Tuning an antibody against a DUF7448 domain-containing protein

The target is a DUF7448 domain-containing protein, whose residues are written without a prefix: MASWDNPQFSSLIGKTMKDVRQIGDDRIVFECDDGKEYALFHVQDCCESVIISDICGDLADLVGTPILLAEEVSSSDDPPDVAAKKAAERAAKPDDYYWDAESQTWTFYKLRTIKGSVDIRWHGSSNGYYSESVTFAEVA

The starting antibody Fv has heavy (H:) and light (L:) chains, each numbered sequentially: VH: QVQLVQSGAEVKKPGASVKVSCKAFGYTFTDDTIHWVRQAPGQGLEWVGWIFPFVGMTRYAQKFQGRVTMTRDTSISTAYMELSRLRSDDTAVYYCARVLPRPNFALGSWGQGTMVTVSS VL: DIQMTQSPSSVSASVGDRVTIACQASQYIDIEVNWYQQRPGKAPQLLIYKASSLHSGVPSRFSGSGSGTDFTLTINSLQPEDFATYYCQQIYIEERTFGGGTKLEIK

All structures and effects here come from a model's prediction and assessment of the interface, not from measurement.

1. H:Phe52 rests against the target's Phe41 and Val43. What does H:F52M do? Result: Predicted affinity is essentially unchanged, and the starting design remains the parent, the best design so far. Methionine keeps the Val43 contact but loses Phe41, and the H:Thr30 backbone lets go of Arg27. A flexible hydrophobic side chain seems an adequate substitute for the ring.

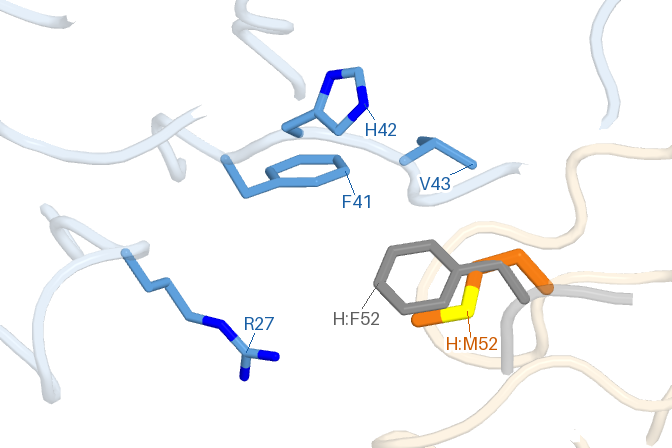
H:F52M, with the old side chain gray, the new one orange, and target residues Arg27, Phe41, His42 and Val43 blue. The close-ups each come from a single predicted structure, whose polar contacts are dashed; the text counts only contacts that most of the models share.

2. What happens with H:F52T, H:R102N and L:R96I together? Besides the ring on Phe41 and Val43, these replace H:Arg102, which pairs with Asp25 and touches Ser49 and Ile51, and L:Arg96, which holds Asp45 by its charge and backbone. Result: The design is far less likely to bind, by the model, and is dropped. No reliable pose emerges. Lost salt bridges are a plausible cause, but the mutations cannot be separated.

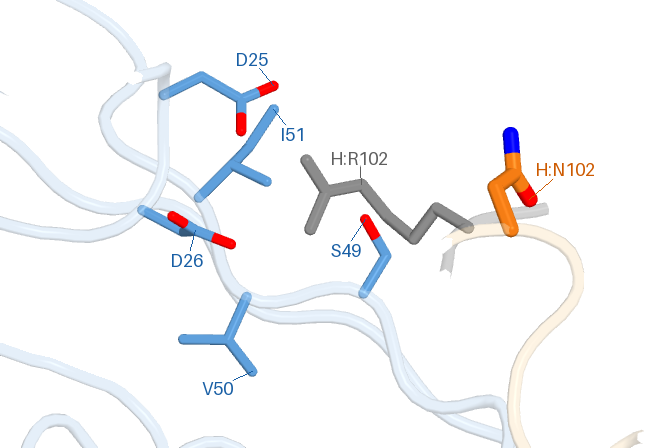
H:R102N laid onto the parent's pose, near target Asp25, Asp26, Ser49 and Ile51.

3. How does the combination H:W50H, H:F52I and L:Y92M fare? H:Trp50 lies against Val43 and hydrogen bonds to Asp45, H:Phe52 covers Phe41 and Val43, and L:Tyr92 leans on Asn127 and Tyr129. Result: Predicted affinity falls sharply, so the parent stays. The model cannot place the antibody with confidence, perhaps because so much aromatic surface goes at once.

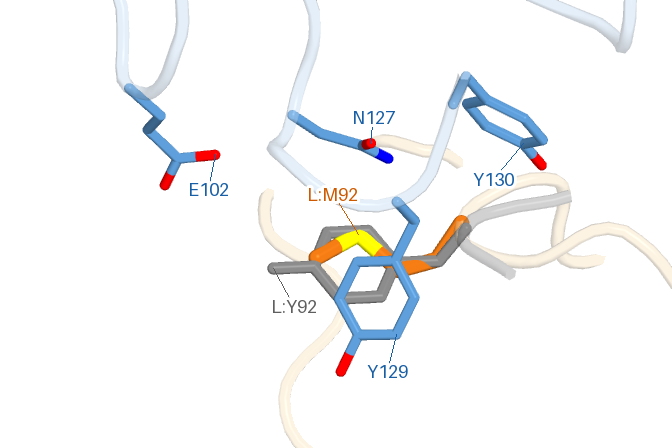
L:Y92M with target Glu102, Asn127, Tyr129 and Tyr130.

4. The H:Thr30 backbone hydrogen bonds to Arg27, while H:Arg102 and L:Arg96 pair with Asp25 and Asp45, respectively. What follows from H:T30E, H:R102I and L:R96V? Result: This design is predicted to bind far worse and is set aside. Its pose is too uncertain to read, but as in design 2, uncharged residues replace arginines facing acidic side chains, which may explain the loss.

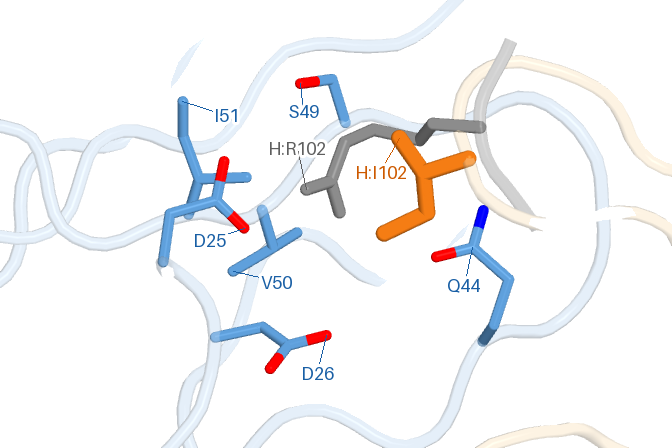
H:R102I with target Asp25, Asp26, Gln44, Ser49 and Ile51.

5. What does L:Y92N do by itself? The tyrosine sits against Asn127 and Tyr129, with its backbone hydrogen bonded to Asn127. Result: Predicted affinity falls, and tyrosine stays. Asparagine trades those contacts for a backbone hydrogen bond to Tyr130. L:Lys50 gains contact with Cys47, but H:Thr33 and L:Glu94 lose hydrogen bonds and H:Trp50 packs less against Asp45. The large ring probably helps seat the wider interface.

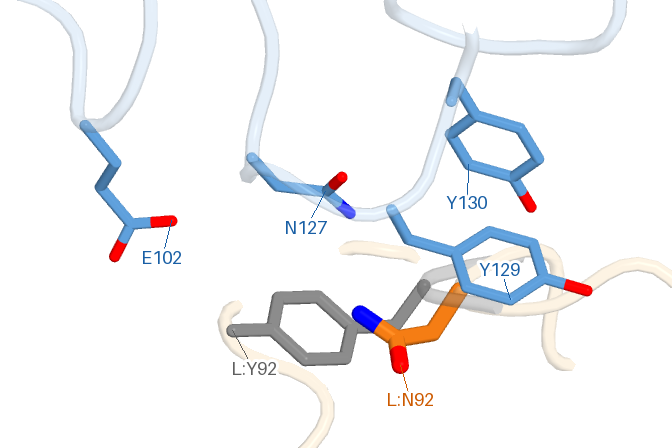
L:Y92N with target Glu102, Asn127, Tyr129 and Tyr130.

6. H:Arg59, in CDR-H2, forms a salt bridge with Asp45. What is the effect of H:R59G? Result: By the model, binding becomes far less likely, and the arginine is retained. There is no dependable pose to inspect. Glycine removes the positive charge and frees the backbone, so the likely cost is the salt bridge, possibly along with some local rigidity.

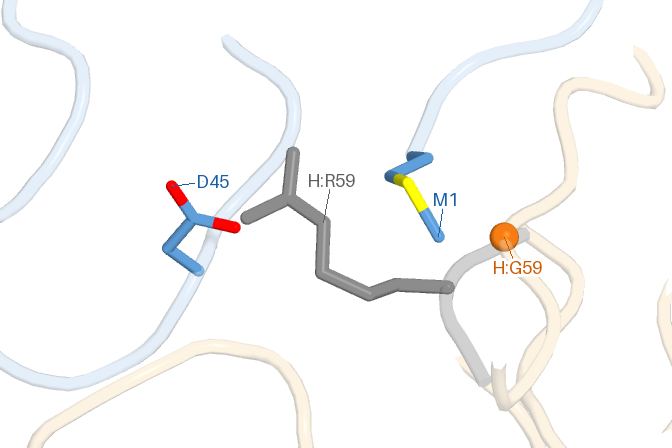
H:R59G with target Met1 and Asp45.

7. How does L:Y92S compare with the tyrosine that lies on Asn127 and Tyr129? Result: The antibody is predicted to bind much more weakly, leaving the parent in place. The model settles on no clear arrangement. Serine and asparagine are both small and polar, which suggests that this position benefits from tyrosine's broad surface.

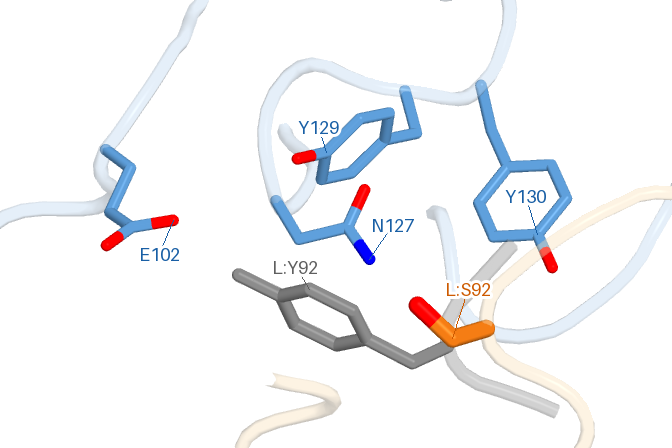
L:Y92S with target Glu102, Asn127, Tyr129 and Tyr130.

8. What about H:T30E, L:K50Y and L:I93E? H:Thr30 meets Arg27 through its backbone, L:Lys50 has no consistent partner, and L:Ile93 touches Tyr129 while its backbone bonds to Tyr130. Result: Predicted affinity falls steeply, and none of the mutations is kept. With the pose unresolved, the cause is open, though added negative charge may suit this acidic site poorly.

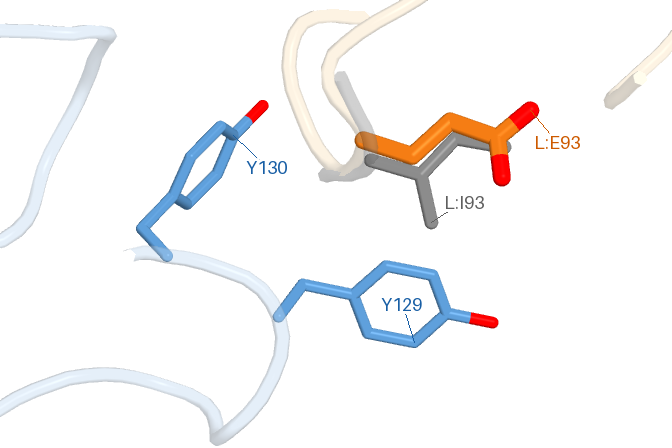
L:I93E with target Tyr129 and Tyr130.

9. H:Val99, in CDR-H3, makes no lasting contact with the target. What does H:V99F change? Result: Predicted affinity rises, and this design becomes the parent. Phenylalanine reaches Gln44 and Cys46, apparently spanning a gap that valine is too short to cross. Nearby, H:Pro101 meets Gln44 as H:Thr33 and H:Phe105 leave it. L:Glu32 gains a hydrogen bond to Asn127, and L:Arg96 touches Cys46.

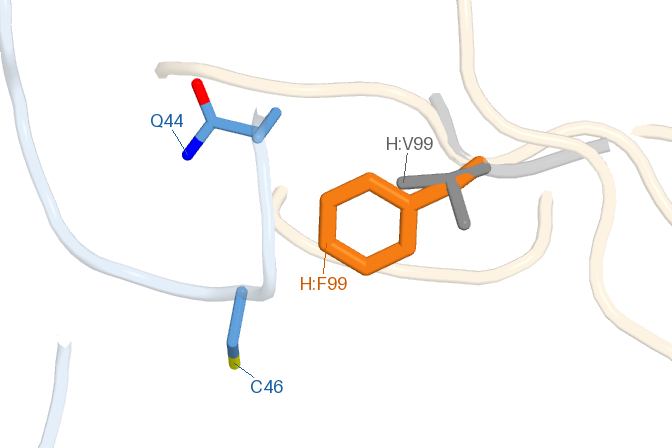
H:V99F with target Gln44 and Cys46.

10. What comes of pairing H:R102K with L:E94K? H:Arg102 bridges to Asp25 and touches Ile51. L:Glu94 bonds to Tyr130 through its backbone and sits near the similarly charged Asp45. Result: The design is predicted to bind more tightly, and both mutations carry forward. L:Lys94 keeps the backbone bond and lies against Tyr130, while H:Lys102 finds no stable partner and H:Phe99 and H:Pro101 leave Gln44. Relief of repulsion near Asp45 may contribute, but neither mutation is tested alone.

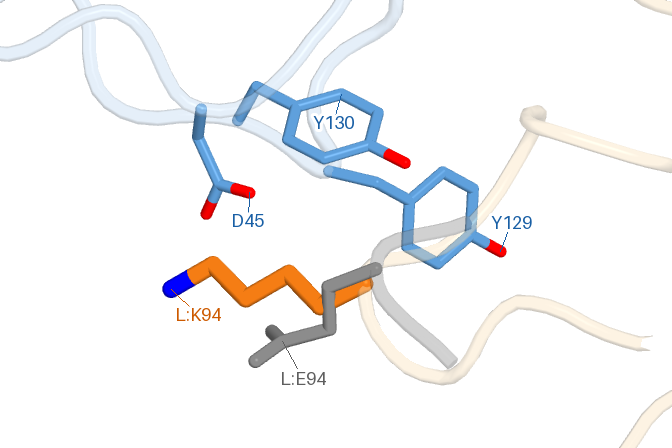
L:E94K with target Asp45, Tyr129 and Tyr130.

11. H:Met57 touches Val43. How does the interface respond to H:M57E? Result: Predicted affinity holds about level, so the parent keeps methionine. Glutamate also touches Val43, and H:Phe99 regains Gln44. The contact may need only the nonpolar stem that both side chains share.

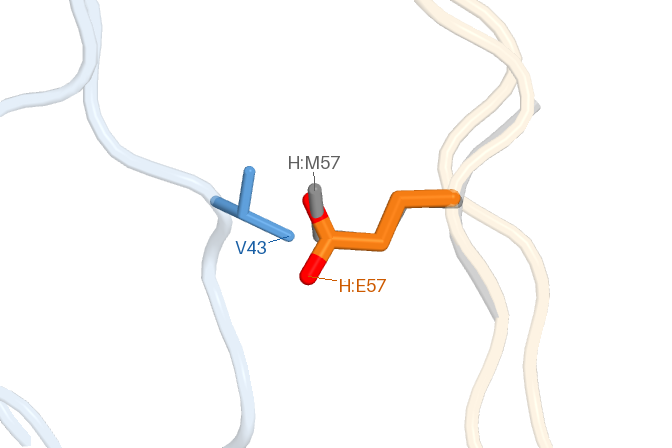
H:M57E with target Val43.

12. What does L:R96V do alone? The arginine forms a salt bridge with Asp45 and hydrogen bonds to its backbone. Result: The design is predicted to bind more weakly and is not kept. Valine makes no sustained contact. H:Thr33 and H:Phe99 now touch Gln44, and H:Phe105 touches Glu48, but this packing apparently cannot replace the hold on Asp45.

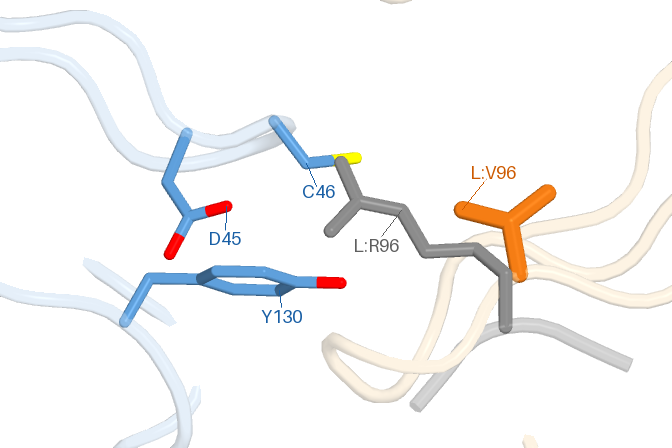
L:R96V with target Asp45, Cys46 and Tyr130.

13. H:Phe54 lies across Arg27, Ala39, Phe41 and Val139, H:Phe99 touches Cys46, and H:Phe105 covers Cys46 and Cys47. What happens with H:F54Y, H:F99K and H:F105A? Result: Predicted affinity rises, giving a new parent. The pose shifts. H:Tyr54 keeps the same neighbors, H:Lys99 hydrogen bonds to Gln44, and H:Ala105 retains only Cys46. H:Lys102 now forms salt bridges with Asp25 and Asp26, H:Val55 reaches Ala137, and L:Ile91 leaves Cys47. A less bulky, more positive CDR-H3 may fit this polar patch better, though the credit belongs to the set.

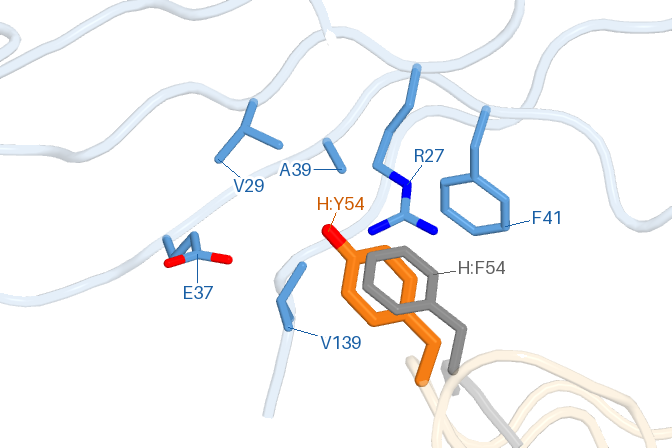
H:F54Y with target Arg27, Val29, Glu37, Ala39, Phe41 and Val139.

14. What is the effect of H:F52Y with the reversion L:K94E? H:Phe52 contacts Phe41 and Val43, and L:Lys94 rests on Tyr130. Result: The design is predicted to bind about as well as the parent, which stays. H:Tyr52 keeps its packing and adds a hydrogen bond to Arg27. L:Glu94 still touches Tyr130 but returns a negative charge to the vicinity of Asp45. The effects may cancel, or both may be small.

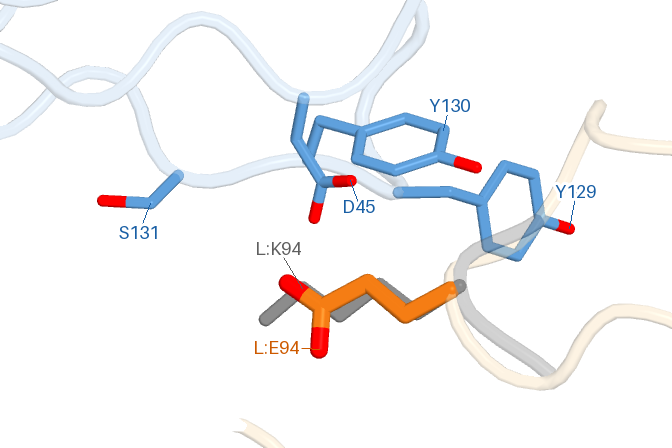
L:K94E with target Asp45, Tyr129, Tyr130 and Ser131.

15. H:Tyr54 covers Arg27, Ala39, Phe41 and Val139, while L:Ile93 touches Tyr129 and makes a backbone bond to Tyr130. How do H:Y54F and L:I93E fare? Result: Predicted affinity falls, and the parent is retained. Both positions keep their partners, and H:Val55 loses Ala137 as H:Met57 gains Phe41, so the contacts offer little explanation. L:I93E also appears in design 8, making it a suspect, but the lost hydroxyl could matter too.

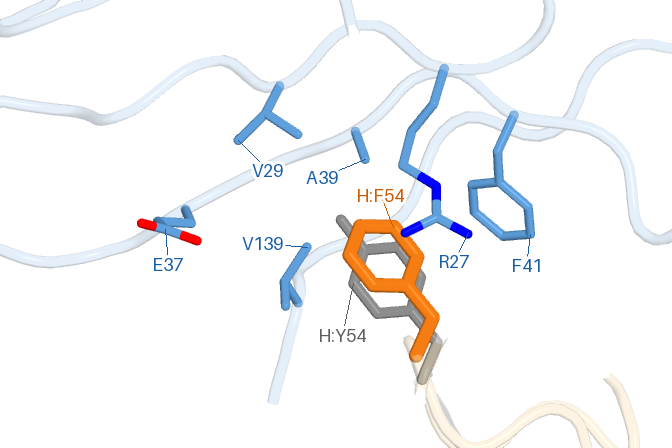
H:Y54F with target Arg27, Val29, Glu37, Ala39, Phe41 and Val139.

Design 13 is the best overall, with a confidently modelled interface, and is predicted to bind far better than the start. It carries H:F54Y, H:V99K, H:R102K, H:F105A and L:E94K: VH: QVQLVQSGAEVKKPGASVKVSCKAFGYTFTDDTIHWVRQAPGQGLEWVGWIFPYVGMTRYAQKFQGRVTMTRDTSISTAYMELSRLRSDDTAVYYCARKLPKPNAALGSWGQGTMVTVSS VL: DIQMTQSPSSVSASVGDRVTIACQASQYIDIEVNWYQQRPGKAPQLLIYKASSLHSGVPSRFSGSGSGTDFTLTINSLQPEDFATYYCQQIYIKERTFGGGTKLEIK

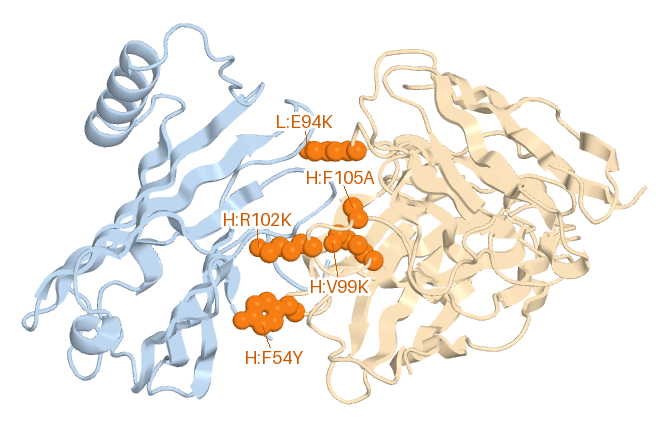
The final complex, with the target pale blue, the antibody pale orange, and side chains that differ from the start as orange spheres.

The predictions favor positive charge facing the target's acidic loops. The clearest evidence is at Asp45, where replacing either H:Arg59 or L:Arg96 alone lowers predicted affinity. In CDR-H3, they favor a side chain at H:99 long enough to reach Gln44 or Cys46. The best combination puts lysine there, lysine at H:102 facing Asp25 and Asp26, and a small alanine at H:105.

Around these charges, the favored design keeps broad rings: L:Tyr92 on Asn127 and Tyr129, H:Trp50 on Val43 and Asp45, and H:Tyr54 on the strand surface around Phe41. The backbones of L:Ile91 and L:Ile93 hold Tyr130, with L:Lys94 alongside. There is latitude at H:52, which accepts methionine, and at H:57, which accepts glutamate. The predictions argue against small polar residues at L:92, against removing the arginines at Asp45 and, more tentatively, against glutamate at L:93.